Shaping an antibody Fv against a YcgL domain protein

The target was the YcgL domain-containing protein NCTC12872_00483 from Gammaproteobacteria: MICAIYRSSKKEGMYLYIEKKEDFSSLPEELLNSFGKPQFAMLFNLKGEKQLRIASNDEVLNTIKQQGFYLQVPPLPENLLNSLK

The starting Fv had this heavy chain (HC) and light chain (LC): VH: EVQLLESGPELVRLGASVKVSCKASGYSFTENVMYWVKQSHGKSLEWIGYILAKYDLISYNQKFKGKATLTVDKSSSTAFMHLNSLTSEDSAVYYCARSTVSIKGGKLSMYWGQGTSVTVSS VL: DIVMTQAAPSVPVTPGESVSISCRSSKSVLGANGYYNLYWFLQRPGQSPQLLIYRVSKRASGVPDRFSGSGSGTAFTLRISKVEAEDVGVYYCMQASNNERTFGGGTKLDVK

Predicted starting complex, target first:
């Protein structure tokens, strides 16, 4: 599977992986509203030689097959924890 | 089976605050969108905001920014809505509701709490 | 802001007959997911709301076939075929586009 990867316009470090470029039909409007306007980043071969750093290629592939998308959230930064004080 | 149990009725004084809880059971709490909705007596529904707990994403109706604060406790599968500086216009029934995040291969499911009556007295 | 209008505050019906409930939006409710994000809810007397229809015409889980939705442009219709006594209540349309969620004023189904 070759997936399309999009950057979030609203949330830095958040990325959306979908099976077909420009097909957001599997996403609820609530998620897309929070994600903002998707900004295309690249195509990526989940069955190719290159590996993602943030999760296994198989985890992402299986998630897309099950729910129609994979959403990469940024790691919980220490900044967010400090700002909750 | 999926259930949402809201905290009981509240009678509160003008200018006070109230915190309504919504406990989810029967399914993964983080795999859903959690909504809060207001219904004033004899009137239509107003959405307040929603949380996608899995992703730590929150959105508010602009009308309720500064009035309502939405939080979740993932360990207890409980959503909370805090209303501050209560006025008589805040007297209403408040619902929590949940829907699935993904509808691939299925139909959207949505479940509602029983409602929490908040009455603000002068 | 998108205004949702249900012109009829009440619609009388006889059990076994079909009825249609109308809803109009002031603007397009086309969402970023490529769908018209138009919903229908039923609130039975003394009960919480229940989702019936999403994305104009898709029935929510557990909703009987007698409920159907349709729409074109900014005009949307909920149709209830062979109305049953349990269908009594207030029907609300709602739109969810552009980070807005607004409900119509409701239409009471008055079963005679």
């Amino acid at each position: 599977m070759i997936c399309a990867i999009y950057r979030s316009s609203k949330k830095e470090g958040m990325y959306l992986y979908i099976e077909k470029k420009e097909d957001f039909s599997s996403l609820p409007e609530e998620l897309l509203n929070s994600f903002g306007k998707p900004q295309f980043a690249m195509l990526f071969n989940l069955k190719g030689e290159k590996q993602l750093r943030i999760a296994s290629n198989d985890e992402v592939l299986n998630t897309i097959k099950q729910q129609g998308f994979y959403l990469q959230v940024p790691p919980l930064p220490e900044n967010l924890l400090n700002s909750l004080k | 089976e999926v259930q949402l149990l809201e905290s009981g009725p509240e009678l509160v004084r003008l200018g006070a605050s109230v915190k309504v809880s919504c406990k989810a059971s029967g399914y993964s709490f983080t795999e859903n969108v959690m909504y809060w909705v207001k219904q004033s007596h004899g009137k239509s529904l107003e959405w307040i905001g929603y949380i996608l707990a899995k992703y730590d994403l929150i959105s508010y109706n602009q009308k309720f920014k500064g009035k309502a604060t939405l939080t979740v406790d993932k360990s207890s599968s409980t959503a909370f809505m805090h209303l501050n500086s209560l006025t008589s216009e805040d007297s209403a029934v408040y619902y929590c509701a949940r829907s699935t995040v993904s509808i691939k291969g299925g139909k959207l499911s949505m479940y509602w709490g029983q409602g929490t009556s908040v009455t603000v007295s002068s | 802001d998108i205004v949702m209008t249900q012109a009829a505050p009440s619609v009388p019906v006889t059990p076994g007959e079909s009825v249609s409930i109308s809803c109009r939006s002031s603007k397009s409710v086309l969402g970023a997911n490529g769908y018209y994000n138009l919903y229908w809810f039923l609130q039975r007397p003394g009960q919480s709301p229940q989702l019936l229809i999403y994305r104009v015409s898709k029935r929510a889980s557990g909703v009987p076939d007698r409920f159907s939705g349709s729409g074109s442009g900014t005009a949307f219709t909920l149709r209830i075929s062979k109305v049953e006594a349990e269908d009594v209540g207030v029907y609300y349309c709602m739109q969810a586009s552009n980070n807005e969620r607004t409900f119509g004023g409701g239409t009471k189904l008055d079963v005679k």

Residues are numbered sequentially along each chain, not by an antibody scheme, and those without HC or LC belong to the target. Every structure and binding effect here was computed, not measured.

The site centred on a helix running from Glu29 to Ser34 and the loop leading into it. HC Tyr35, HC Tyr50 and LC Arg101 converged on Glu30, while LC CDR1 met Glu29. HC CDR2 covered Met14, Leu31, Leu71 and Val73, and HC CDR3 reached Gln67. Each round altered the baseline, the best design up to that point.

1. HC V33I was predicted to strengthen binding and became the baseline. In CDR1, HC Val33 had rested against Glu30. Isoleucine kept that contact and reached Pro28, while HC Val101 settled against Phe69. The extra carbon probably filled nonpolar space beside the proline ring.

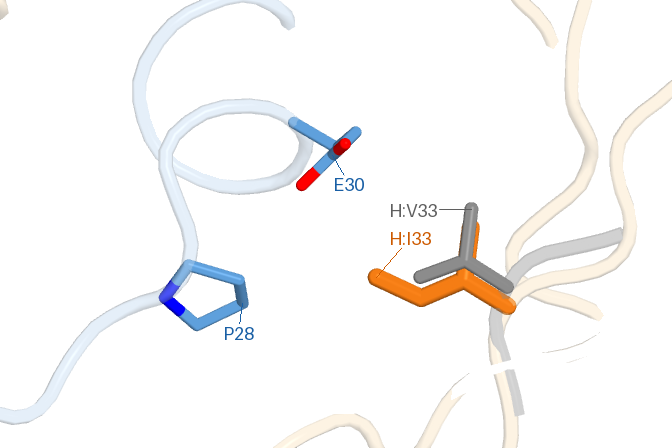
HC V33I beside Pro28 and Glu30, with the old side chain gray, the new one orange and target residues blue. Only one of the repeated predictions is pictured each time, with dashes for its possible hydrogen bonds; the discussion ignores those that don't recur across predictions.

2. HC Y35T+Y55M was expected to hurt and was dropped. HC Tyr35 had touched and hydrogen-bonded to Glu30, which the shorter threonine did not reach. HC Met55 kept Leu71 and traded Val73 for Met14 and Leu31. Losing the Glu30 contact is a plausible cause, though either swap could have been responsible.

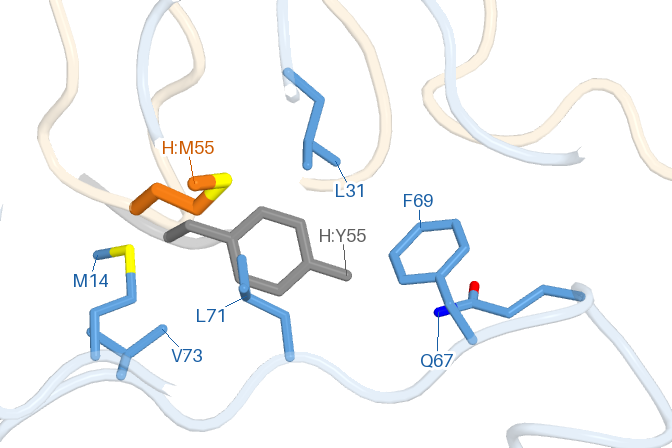
HC Y55M among Met14, Leu31, Leu71 and Val73.

3. With HC V101Y and LC Y39K+R101K, predicted affinity hardly moved, so the baseline stood. LC Lys101 preserved the arginine's salt bridge to Glu30, and LC Lys39 added another. However, HC Tyr101 only grazed Phe69, and the LC CDR1 backbone lost its hydrogen bonds to Glu29. Gains and losses may have cancelled.

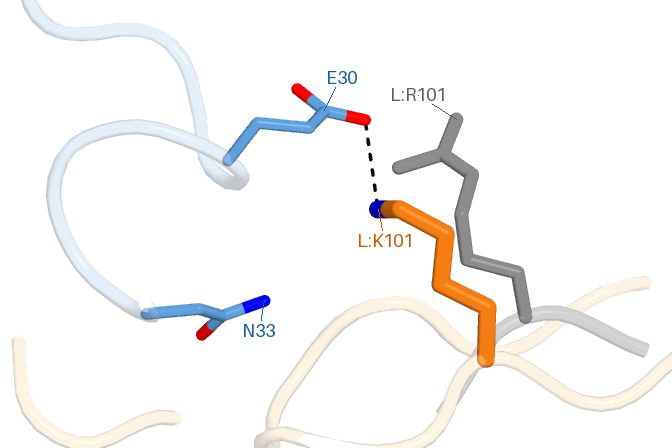
LC R101K near Glu30 and Asn33.

4. Predicted affinity rose with HC V101L+I103L, and both CDR3 swaps were kept. HC Ile103 had made no lasting contact, whereas leucine lay against Ser26 and formed a main-chain hydrogen bond with it. HC Leu101 met Phe69 more loosely than valine had, and HC Tyr55 gained a hydrogen bond to Gln67. Better seating of the loop could explain the gain, but neither swap was tested alone.

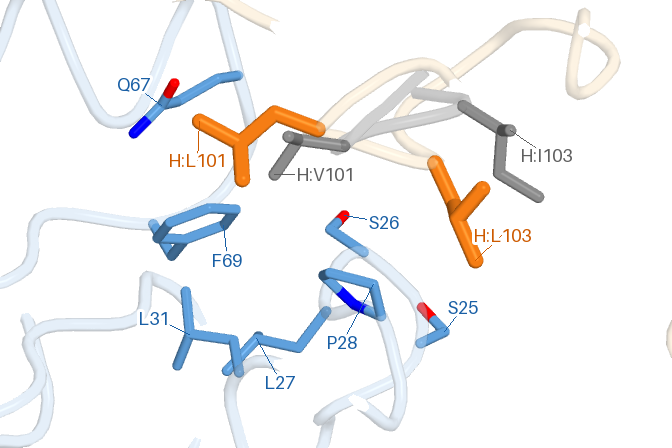
HC V101L+I103L near Ser26, Pro28, Gln67 and Phe69.

5. HC Y35E with LC Y39K+N98K was predicted to be damaging and was discarded. HC Glu35 replaced a hydrogen-bond donor with a negative charge close to Glu30. That repulsion probably outweighed the salt bridge from LC Lys39 to the same residue. LC Lys98, like the asparagine before it, only brushed Asn33.

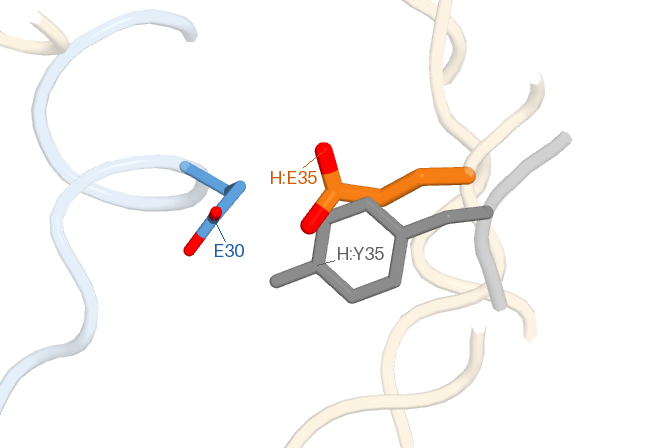
HC Y35E next to Glu30.

6. The combination of HC Y35H+G106R and LC N99D was predicted to be advantageous and became the baseline. HC His35 stayed against Glu30 without the tyrosine's hydrogen bond, so that bond appeared dispensable. HC Arg106 made no persistent contact, and LC Asp99 loosened its hold on Asn33. Elsewhere, HC Lys54 gained a hydrogen bond to Gln67, and LC Tyr39 gained one to Glu29 as LC Ala32 and LC Asn37 lost theirs. The swapped residues' own contacts did not explain the improvement.

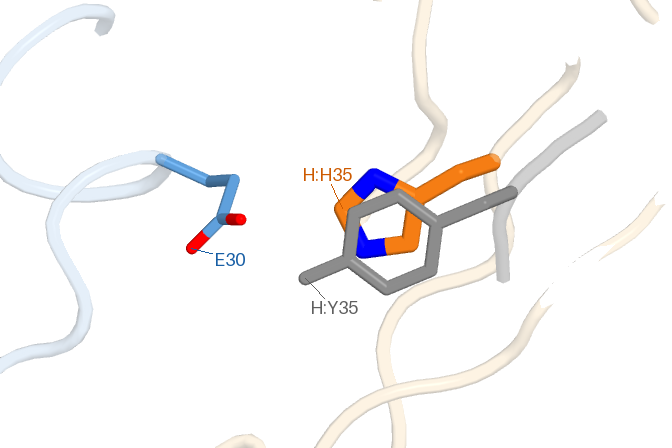
HC Y35H next to Glu30.

7. HC L52G with LC Y39W was predicted to weaken binding and was not kept. LC Trp39 still donated a hydrogen bond to Glu29, but glycine removed the side chain with which HC Leu52 had covered Leu31. Neighbours moved onto Leu31, while HC Leu57 left Met14. A poorer hydrophobic fit in CDR2 seems the likelier cause.

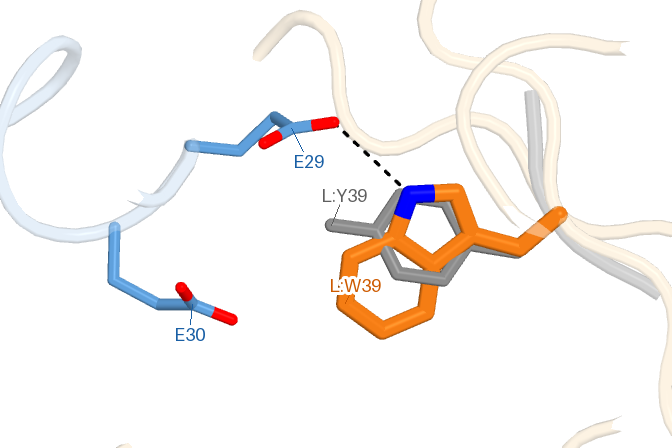
LC Y39W near Glu29 and Glu30.

8. Predicted affinity fell with HC Y50I+S59G+L101R, leaving the baseline in place. HC Ile50 still touched Glu30 but lacked the hydroxyl that had bonded to its backbone, and HC Gly59 gave up a faint contact with Ser34. HC Arg101 hydrogen-bonded to Gln67, while HC Lys54 and HC Tyr55 stopped doing so. The arginine may simply have displaced existing partners.

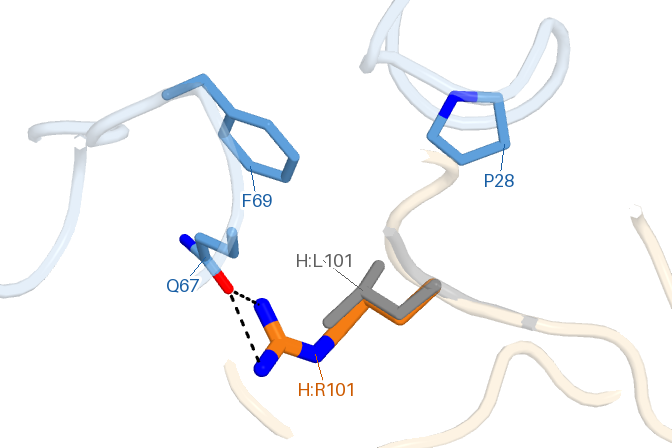
HC L101R near Pro28, Gln67 and Phe69.

9. On its own, HC S102M was expected to hurt, and it was rejected. HC Ser102 had sat against Gln67 and hydrogen-bonded to its backbone. Methionine instead skimmed Pro28 and Glu29, and the pose shifted. HC Ile33 left Pro28, and the CDR2 hydrogen bonds to Gln67 disappeared. The long nonpolar side chain apparently could not take the serine's place beside Gln67.

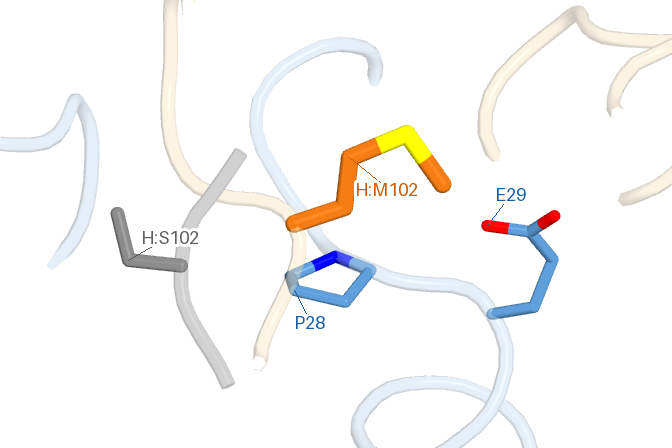
HC S102M near Pro28 and Glu29, with the old binder laid onto the new pose.

10. HC L103H with LC N33F+A96L was predicted to weaken binding and was set aside. HC His103 kept the main-chain bond to Ser26 and added Pro28. LC Phe33 exchanged a hydrogen bond to Glu29 for nonpolar contacts with Phe24, Phe35 and Pro38. LC Leu96 spread onto Glu30 but lost the alanine's backbone bond to Asn33. The wider packing may not have paid for the lost polar pairing.

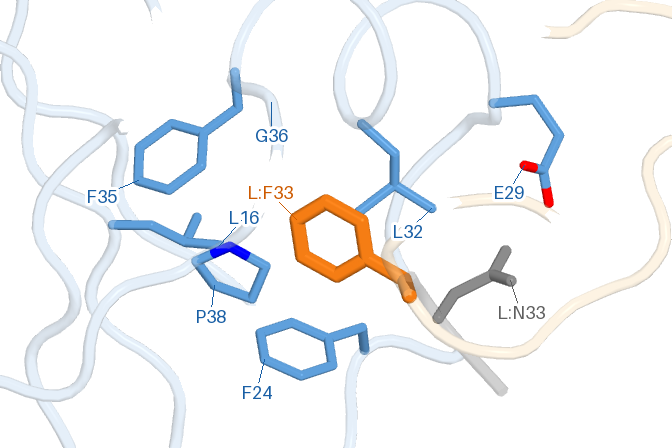
LC N33F among Phe24, Glu29, Leu32, Phe35 and Pro38.

11. HC S102H was predicted to be tolerated, with no clear gain, so serine stayed. Histidine lost the bond to the Gln67 backbone but remained against that residue and reached Phe69; HC Lys54 also lost its Gln67 bond. Set beside round 9, this suggests that staying seated against Gln67 mattered more than small size or the serine's hydrogen bond.

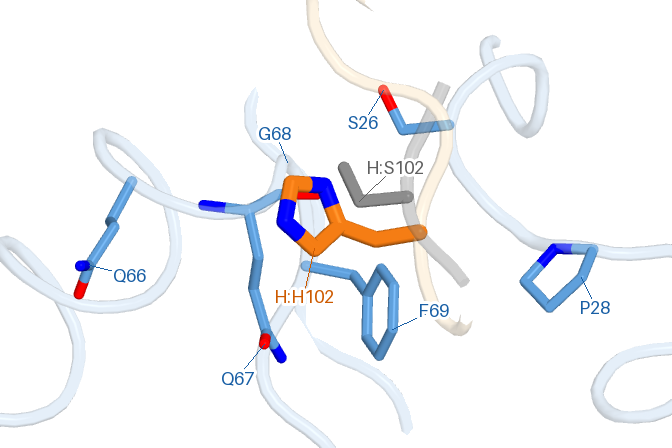
HC S102H beside Gln67 and Phe69.

12. LC A32S+S97A left predicted affinity essentially unchanged and was not adopted. LC Ser32 touched Leu32 as alanine had, and LC Ala97 remained at the fringe of Asn33. Neither position seemed to make use of a hydroxyl.

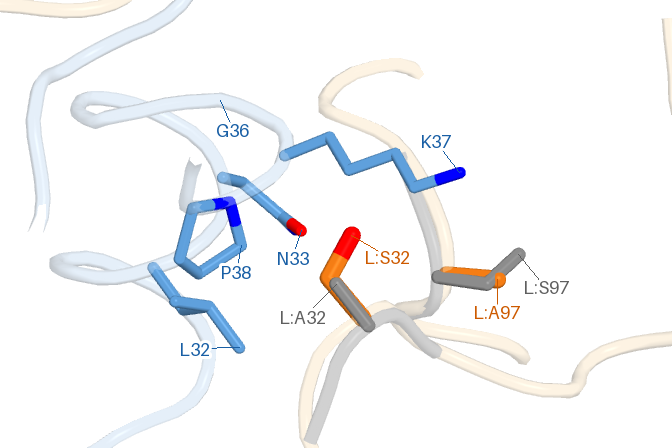
LC A32S+S97A near Leu32, Asn33 and Lys37.

13. HC Y50P+L103M was expected to make little difference, and the baseline held. HC Pro50 touched Glu30 without the tyrosine's bond to its backbone, so that loss alone probably did not explain round 8. HC Met103 added Pro28 and kept the Ser26 main-chain bond, as leucine and histidine had. The added packing might have masked a cost from proline.

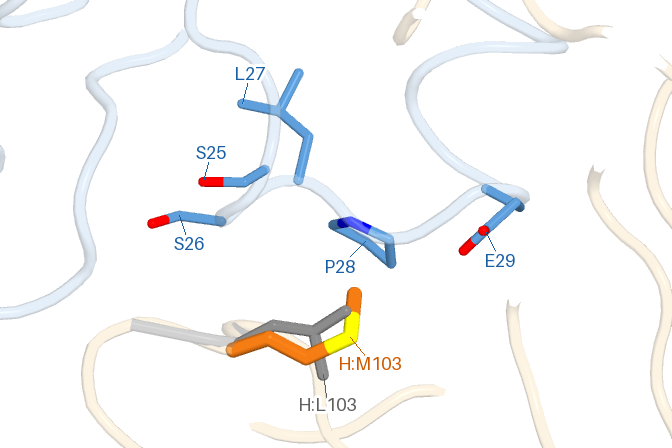
HC L103M beside Ser26 and Pro28.

14. HC Y55N with LC N33T+N98P lowered predicted affinity and was dropped. HC Asn55 still touched Leu71 and Val73 but lost the tyrosine's hydrogen bond to Gln67. LC Thr33 turned from Glu29 and Leu32 toward Phe24 and Pro38, and LC Tyr39 also released Glu29. LC Pro98 fitted more closely against Asn33. Losses at Gln67 and Glu29 could both have contributed.

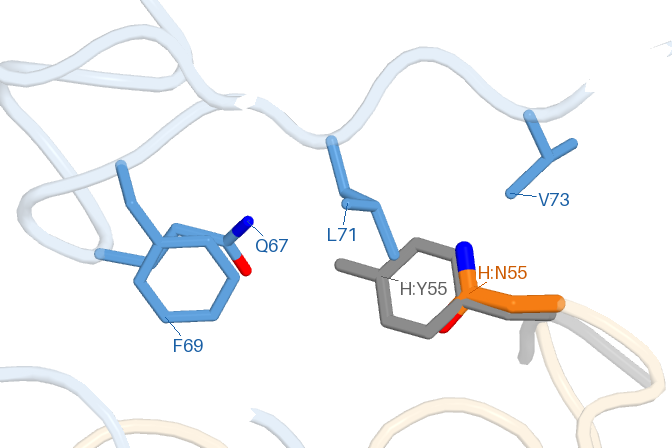
HC Y55N near Gln67, Leu71 and Val73.

15. HC Y55N+L57I was predicted to be damaging and was not carried forward. HC Asn55 kept only Leu71, losing Val73 and Gln67, while HC Ile57 held Met14 but lost Lys11. A new salt bridge from LC Asp99 to Lys10 evidently did not compensate. Every replacement of HC Tyr55 came in a poorer design, hinting that its ring and hydroxyl suited this patch, although none was made alone.

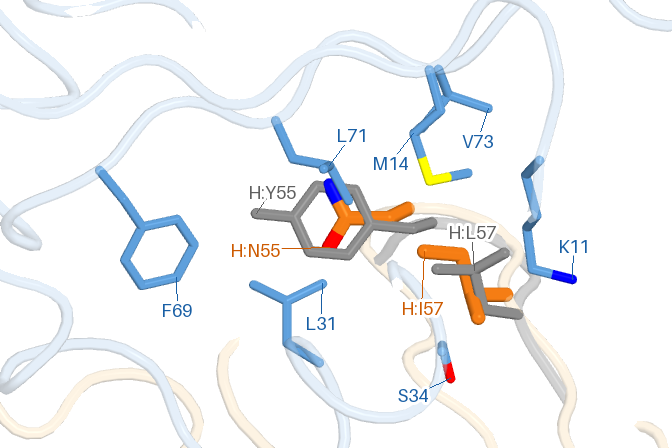
HC Y55N+L57I near Lys11, Met14, Leu71 and Val73.

The best design was the baseline from round 6, predicted to bind far better than the start, with a confidently modelled interface. It carried HC V33I+Y35H+V101L+I103L+G106R and LC N99D: VH: EVQLLESGPELVRLGASVKVSCKASGYSFTENIMHWVKQSHGKSLEWIGYILAKYDLISYNQKFKGKATLTVDKSSSTAFMHLNSLTSEDSAVYYCARSTLSLKGRKLSMYWGQGTSVTVSS VL: DIVMTQAAPSVPVTPGESVSISCRSSKSVLGANGYYNLYWFLQRPGQSPQLLIYRVSKRASGVPDRFSGSGSGTAFTLRISKVEAEDVGVYYCMQASNDERTFGGGTKLDVK

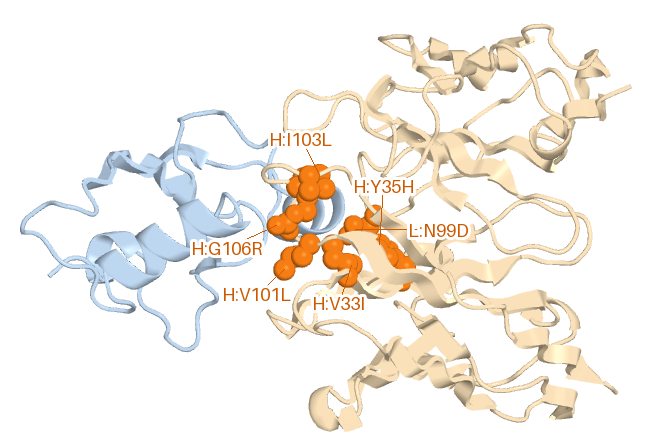
The final complex, with the target pale blue, the binder pale orange and side chains that differ from the start as orange spheres.

The predictions favor a binder that surrounds Glu29 and Glu30 with donors and positive charge. At Glu30, that means a basic residue at LC 101 and a polar ring, histidine or tyrosine, at HC 35. Glu29 is served by LC Asn33, LC Tyr39 and LC Arg55. Alongside these, the predictions favor isoleucine at HC 33 against Pro28, leucine at HC 52 over Leu31, and tyrosine at HC 55 spanning Gln67, Leu71 and Val73. In HC CDR3, they favor serine or histidine at 102 against Gln67, and leucine or perhaps methionine at 103, with its backbone paired to Ser26.

Methionine at HC 102 is the clearest thing to avoid. Combined swaps also argue, less directly, against an acidic or short residue at HC 35, trimming the hydrophobic side chains of HC CDR2, and giving up hydrogen bonds to Glu29 for extra packing.